Designing a minibinder against a Rhodospirillales histidine kinase

Target, possibly a single domain of the kinase: MFKCSHAQNTDWKTTLDDCLHNLEKNSSANLGFLYITEPIAPFLSSILETLKADTGIEKWVGSVGMGICAIGNDEGKEYFDVPAIAILTAYLPPDSFEIMETIDEIVDEHVDEPIDENDLSQVPPIILIHADCGNEQVLEIMNDIAIGTEGYLLGALTLSEAPKHHAAGCVTGGGVSGLILNSEVNVVTALTQGCQPIGISHQITECSENFIIGLDGRNAVEVFQEDIGDILSRDLDKTAGFVHVALPVLGSDTGDYVVRNLLGVDPEEGVFAIAAPVEPGDQLMFVNRDSNTAQKDLAEMVLKLQKRAENSIKGGIYISCIARGPNMFGEVNAEIQIIKNILGNIPLIGLYANGEISNNRLYSYTGVLTLFT

Starting binder: MSEFPGFEKFKKLRKSKSFKFAFFKDEDEKFEELFDEFEEELEKFFEKSGGKISSKAFSLFFDFLWNELIAKLLR

In silico complex, binder last:
Amino acid sequence: MFKCSHAQNTDWKTTLDDCLHNLEKNSSANLGFLYITEPIAPFLSSILETLKADTGIEKWVGSVGMGICAIGNDEGKEYFDVPAIAILTAYLPPDSFEIMETIDEIVDEHVDEPIDENDLSQVPPIILIHADCGNEQVLEIMNDIAIGTEGYLLGALTLSEAPKHHAAGCVTGGGVSGLILNSEVNVVTALTQGCQPIGISHQITECSENFIIGLDGRNAVEVFQEDIGDILSRDLDKTAGFVHVALPVLGSDTGDYVVRNLLGVDPEEGVFAIAAPVEPGDQLMFVNRDSNTAQKDLAEMVLKLQKRAENSIKGGIYISCIARGPNMFGEVNAEIQIIKNILGNIPLIGLYANGEISNNRLYSYTGVLTLFT
Amino acid sequence: MSEFPGFEKFKKLRKSKSFKFAFFKDEDEKFEELFDEFEEELEKFFEKSGGKISSKAFSLFFDFLWNELIAKLLR
Repeated sequence: MFKCSHAQNTDWKTTLDDCLHNLEKNSSANLGFLYITEPIAPFLSSILETLKADTGIEKWVGSVGMGICAIGNDEGKEYFDVPAIAILTAYLPPDSFEIMETIDEIVDEHVDEPIDENDLSQVPPIILIHADCGNEQVLEIMNDIAIGTEGYLLGALTLSEAPKHHAAGCVTGGGVSGLILNSEVNVVTALTQGCQPIGISHQITECSENFIIGLDGRNAVEVFQEDIGDILSRDLDKTAGFVHVALPVLGSDTGDYVVRNLLGVDPEEGVFAIAAPVEPGDQLMFVNRDSNTAQKDLAEMVLKLQKRAENSIKGGIYISCIARGPNMFGEVNAEIQIIKNILGNIPLIGLYANGEISNNRLYSYTGVLTLFT
Repeated sequence: MSEFPGFEKFKKLRKSKSFKFAFFKDEDEKFEELFDEFEEELEKFFEKSGGKISSKAFSLFFDFLWNELIAKLLR
């Protein structure tokens, strides 16, 4: 049984009191999820201690975020730049989940040891992670977790002013922590994106790290200018969006792509830069943020996921990019309301992240919805 | 492990008269303020790593900070 509560107020204590006051009793609950906003990040430890005492739940997983969202108390809400708390309490079979303690560097005894296969089925485990963007080994740690567990990673990369901004049983930070779910927990998950293609896909023919020099054997800036010329003249002031690049995910059944930021253009040097390393032979396509495309894609994803859940939704987790939300969907609450309109008043907790993880891949400008069924 | 040439090249391009950021018009004071904060955090990250961070890791941290810049600016 899953229960959700969320609230905003002027300070962490009042916010938590409101959140707990509205939280339905869930006396069998053995797992909690907690997302809080940055303004109250310094109080994460106090919040967690109070939650343990009030609910009797010892196992908590969560994070600070620049924004959070939730469906609970018959409302879908998004919170940015205010003290806010979202709580999801759950009962899962006792041997079906495990808190993954923080891994903040590569060491053999913590990452290279296989997961005890007697505790897990033949189906790969699902691993919900919260990862500190500020750890220079974060990619290697995530890779070692994926290899060592043979699991399906999903979750968030986060930043905070607070030295420790995650929860995994206790307050922690500086690395990767989270929750391991075995096959006794039924979940369905999918991702949504919302960028509109500009022009066509190109092959990178010359590059230096994150600088692109040649596309399709031509000057890269020339190709860029040809593709974006009309979109810049018509939409620059209207979209408030960026031209970005989309890199295809090879082997994806859904046509998934990875979006990375376009940083800038140098016409005299004939190069442009993106926020990712590239190699010759890679494919890329220019894209633009589009509110209508994002709304349609989100609704379609939620409908497909609802169908896969076969009318058996207990609760959910939504990880979205900090560049989505009102900036992409037009107003506060618009993104979460699309989910609520389709799924109803299901208990759902969410986080606005610096990066999103699904199927062991790192995304930007993406939403990842996971439903417990 | 080689040094991280992307960060030094980025700093050089910022000072170039020909390099244009894809997102914003010149003289946007809000962008300049947020961009200074962005650069400060990048430099802290690079220094924290002792200047020995992979190009891939640095590029992704760059992207994560850029997403924050975008989110703040569009607000």

The binder's third helix lies across a site that mixes nonpolar target residues, such as Leu139, Leu159 and Leu263, with polar ones, such as Asn261 and Asn354. The loop after its first helix pairs with the backbone of target Leu263 and Val265, while the first helix meets target Glu209 and Phe211. All structures and binding changes described here are computational predictions, not observations.

Each design modifies the reference, meaning the best design so far. Substituted residues always belong to the binder.

1. In the first helix, Pro5 rests against target Glu209. What follows from changing proline 5 to glutamate? Prediction: Affinity is expected to stay about the same, so proline remains. Glu5 hydrogen-bonds to Glu209 through its backbone, but the nearness of like charges may offset any benefit.

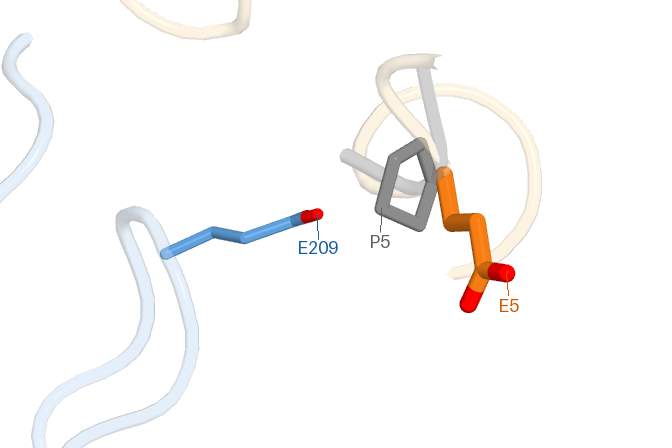
Proline 5 to glutamate beside target Glu209, with the old side chain gray, the new one orange and the target blue. The close-ups each come from a single predicted structure, whose polar contacts are dashed; a bond that most other predictions lack is treated as absent in the text.

2. Ser59, in the third helix, only grazes target Ala275, Ala276 and Pro277. How does serine 59 to phenylalanine fare? Prediction: The design scores above the reference and replaces it. The ring packs against those residues and target Glu209 and Asn210, probably covering surface that serine is too small to bury.

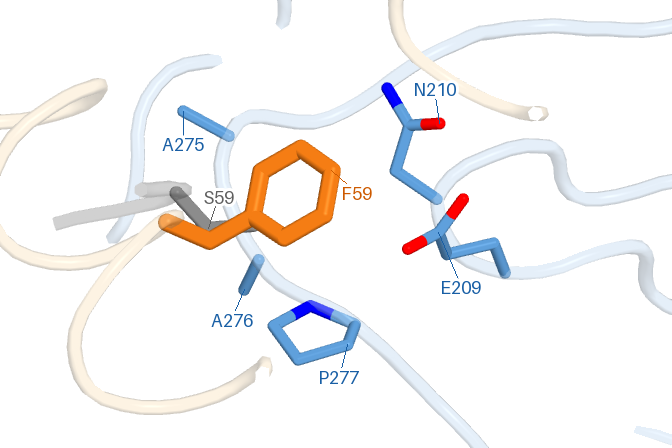
Serine 59 to phenylalanine, with target Glu209, Asn210, Ala275, Ala276 and Pro277.

3. Loop residue Lys20 pairs its backbone with that of target Val265. What does lysine 20 to isoleucine do? Prediction: It is expected to enhance affinity and is kept. Ile20 preserves the hydrogen bond and adds contact with target Pro267. Its branched side chain may also favor an extended backbone.

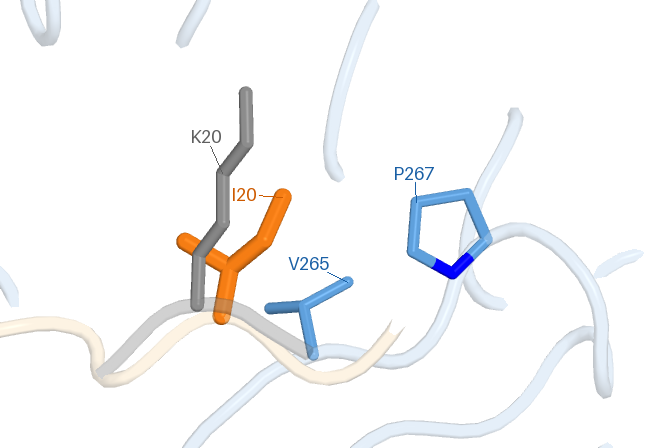
Lysine 20 to isoleucine, with target Val265 and Pro267.

4. In the same loop, Phe23 lies against target Phe242, His244 and Leu262. What is the effect of phenylalanine 23 to asparagine? Prediction: This design is predicted to bind better and becomes the reference. Asn23 still touches Phe242 and hydrogen-bonds to the backbone of target Val243, while binder Phe24 also settles against Phe242. A polar group able to reach that backbone seems to suit this spot.

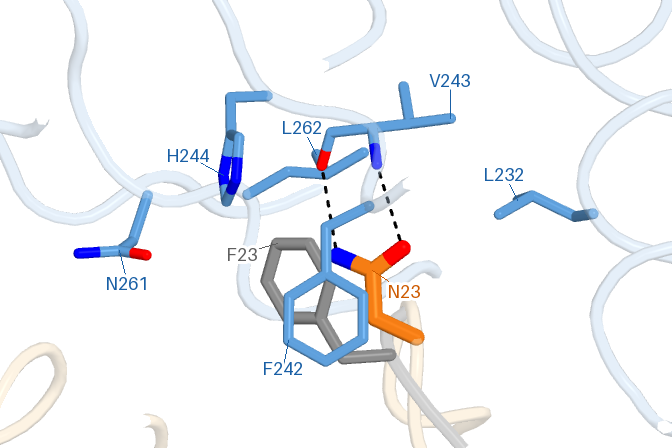
Phenylalanine 23 to asparagine, near target Phe242, Val243, His244 and Leu262.

5. Lys25, further along the loop, has no lasting contact with the target. Does lysine 25 to valine matter? Prediction: The design scores about level with the reference and is set aside. Valine finds no stable partner either, which likely explains the result.

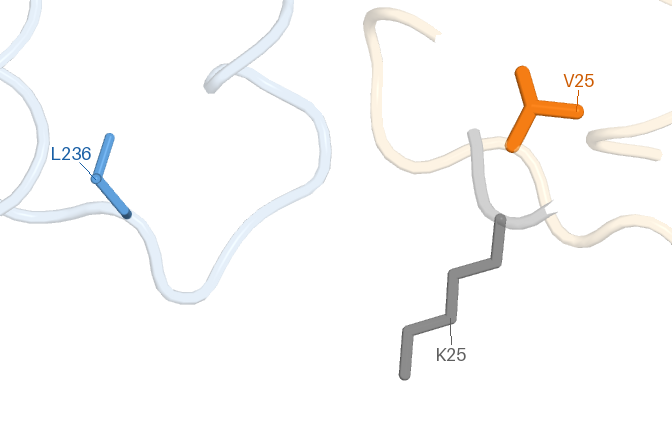
Lysine 25 to valine, with target Leu236.

6. Loop residue Phe21 only brushes target Leu263 and Gly264. What happens with phenylalanine 21 to alanine? Prediction: The substitution is expected to reduce affinity greatly, so phenylalanine stays. Ala21 still brushes Leu263, but contacts vanish elsewhere, including that of binder Phe24 with target Phe242. The ring's own target contacts cannot explain so large an effect; it may brace the binder's loop.

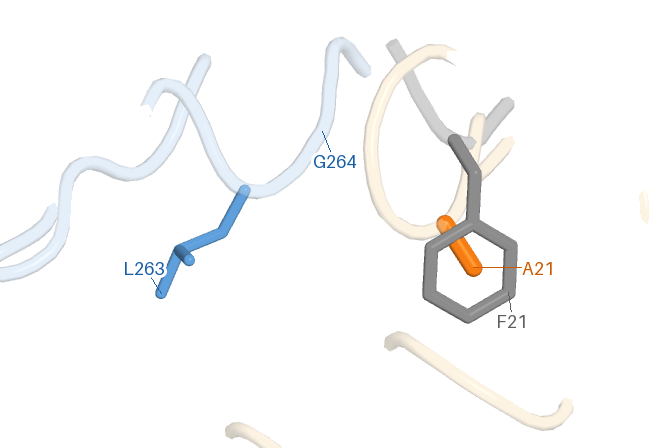
Phenylalanine 21 to alanine, with target Leu263 and Gly264.

7. Asn23 touches target Phe242 and bonds to the Val243 backbone. How does asparagine 23 to serine compare? Prediction: It scores below the reference and is dropped. Ser23 loses both interactions and merely skims target Ala240 and Gly241, and binder Ala22 loses its backbone bond to target Leu263. Serine is polar but probably too short.

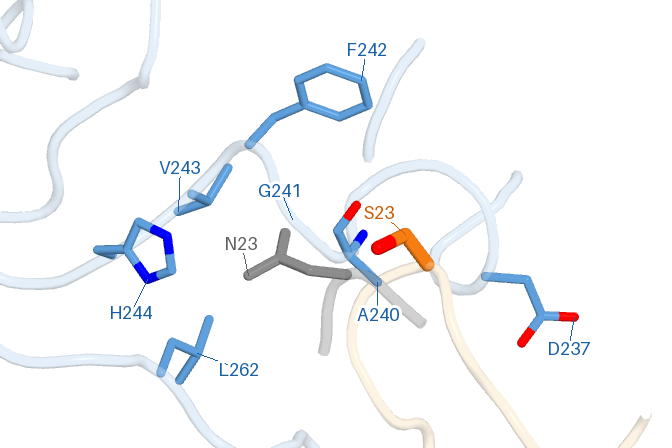
Asparagine 23 to serine, near target Ala240, Gly241, Phe242 and Val243.

8. Near the binder's N-terminus, Phe4 contacts target Glu209 and Pro5 grazes it. In the third helix, Ala57 lightly touches target Glu136 and Leu139, while Phe64 packs against target Cys133, Leu157, Asn354, Gly355 and Leu362. What comes of combining phenylalanine 4 to isoleucine, proline 5 to glutamate, alanine 57 to asparagine and phenylalanine 64 to alanine? Prediction: The combination is predicted to bind better, and all four substitutions carry forward. Ile4 only grazes Glu209, while the Glu5 backbone bonds to it. Asn57 hydrogen-bonds to target Glu140 and the backbone of Val138 and Leu139. Ala64 retains only Asn354 as a partner, and binder Leu60 now reaches Cys133. The new polar bonds may outweigh the lost aromatic packing, but no single substitution can be credited.

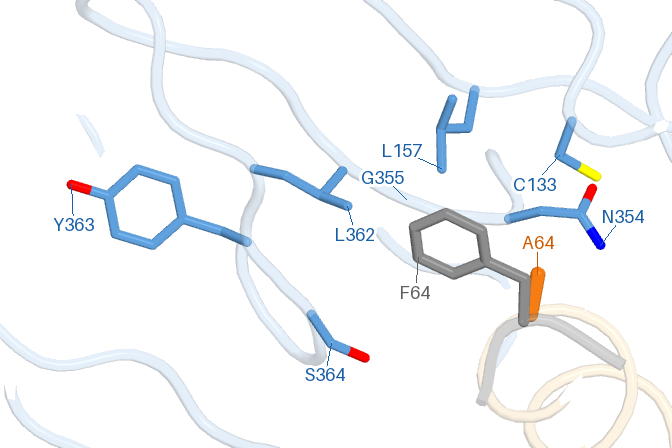
Phenylalanine 64 to alanine, near target Cys133, Leu157, Asn354 and Leu362.

9. Lys9, in the first helix, leans on target Phe211. What does lysine 9 to leucine bring? Prediction: The design is predicted to bind worse, and lysine is retained. Leucine also touches Phe211, so the local contacts offer no explanation. Lysine's positive charge may suit the aromatic ring and the acidic residues nearby.

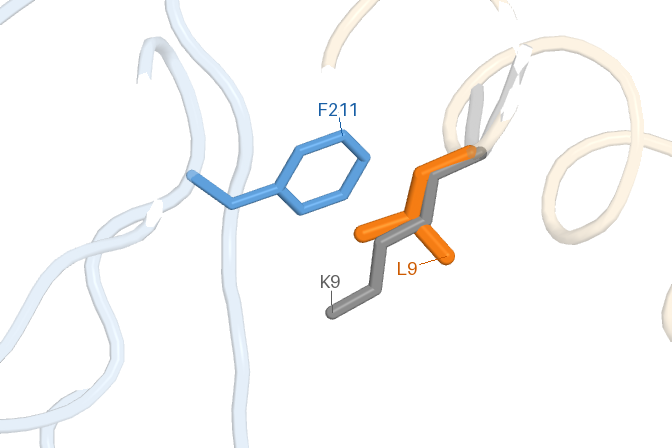
Lysine 9 to leucine, with target Phe211.

10. One turn along, Leu13 contacts target Phe211, Asp266 and Glu269. How does leucine 13 to tyrosine perform? Prediction: It scores below the reference and is not kept. Tyrosine has the same partners, while binder Ile20 loses contact with target Leu232. The larger ring may shift the neighboring loop without gaining anything.

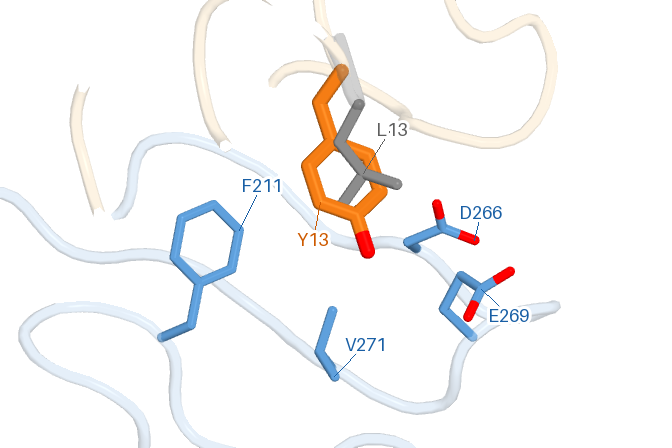
Leucine 13 to tyrosine, with target Phe211, Asp266, Glu269 and Val271.

11. Glu68, in the third helix, touches target Ile322 and hydrogen-bonds to target Asn354. What results from glutamate 68 to valine? Prediction: Expected affinity is essentially unchanged, and glutamate stays. Valine gives up the bond but packs against target Met66 as well as Ile322, plausibly an even trade.

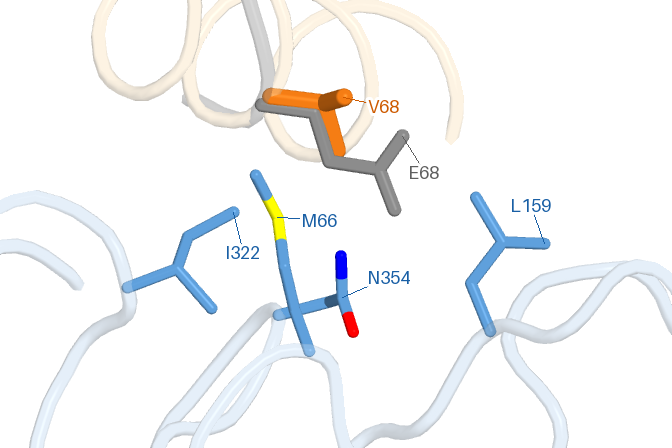
Glutamate 68 to valine, with target Met66, Leu159, Ile322 and Asn354.

12. Loop residue Ala22 touches target Leu262 and pairs with the Leu263 backbone. What about alanine 22 to proline? Prediction: The design is predicted to bind about as well, leaving the reference in place. Proline lacks an amide hydrogen and the backbone bond disappears, but packing against target Leu262, Gly264 and Val265 may compensate.

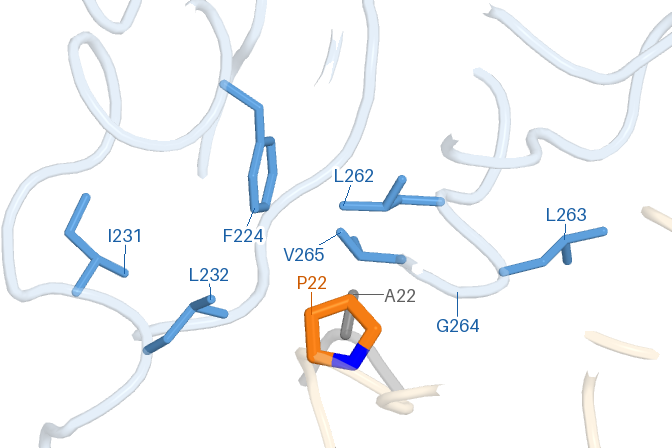
Alanine 22 to proline, near target Leu262, Leu263, Gly264 and Val265.

13. Asn23 now sits against target Phe242 and Val243, still bonded to the latter's backbone. What does asparagine 23 to alanine do? Prediction: It is expected to reduce affinity, so asparagine remains. Ala23 scarcely reaches target Ala240, and binder Phe24 and Ile70 both lose contact with Phe242. As with serine, a shorter side chain apparently cannot anchor the loop.

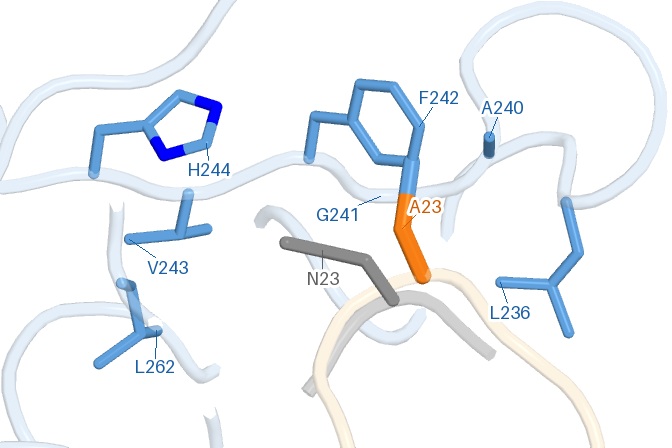
Asparagine 23 to alanine, near target Ala240, Phe242 and Val243.

14. Asp26 in the loop and Phe35 in the second helix make no persistent target contact, while Phe61 in the third helix rests on target Cys133, Gly134 and Leu159. How do aspartate 26 to lysine, phenylalanine 35 to leucine and phenylalanine 61 to tyrosine fare together? Prediction: The design scores above the reference, and all three are adopted. Tyr61 keeps the same partners, and Lys26 and Leu35 remain off the interface. Binder Ser16 gains a hydrogen bond to target Asp266, and binder Glu41 no longer sits near the like-charged target Glu161. These indirect shifts may help, but the substitutions' contributions cannot be separated.

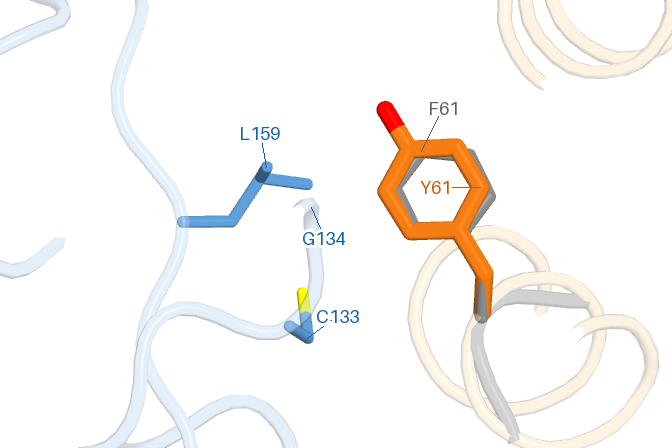
Phenylalanine 61 to tyrosine, with target Cys133, Gly134 and Leu159.

Design 14 is the best overall, with a confidently modelled interface, and is predicted to bind far better than the starting binder. It carries Ile4, Glu5, Ile20, Asn23, Lys26, Leu35, Asn57, Phe59, Tyr61 and Ala64.

Final binder: MSEIEGFEKFKKLRKSKSFIFANFKKEDEKFEELLDEFEEELEKFFEKSGGKISSKNFFLYFDALWNELIAKLLR

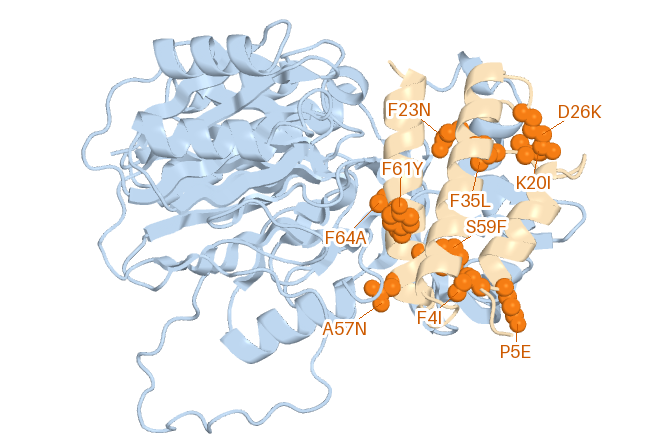
The final complex, with the target pale blue, the binder pale orange and side chains that differ from the start as orange spheres.

The predictions favor a binder whose third helix combines nonpolar packing with hydrogen bonds. An aromatic ring at position 59 covers target Ala275 to Pro277, while Leu60 and Tyr61 cover the patch around target Cys133. Binder Asp63 and Asn67 bond to target Asn261, and Asn57 to the region of target Leu139, although Asn57, Tyr61 and Ala64 are supported only in combinations.

In the binder's loop, the predictions favor isoleucine at 20, phenylalanine at 21 and an asparagine at 23 that reaches the target backbone. In the first helix, they favor Lys9 and Leu13 against target Phe211. The substitutions tried alone at 5, 22, 25 and 68 make little predicted difference. Those to avoid are leucine at 9, tyrosine at 13, shorter side chains at 23 and, above all, alanine in place of Phe21, however little that ring touches the target.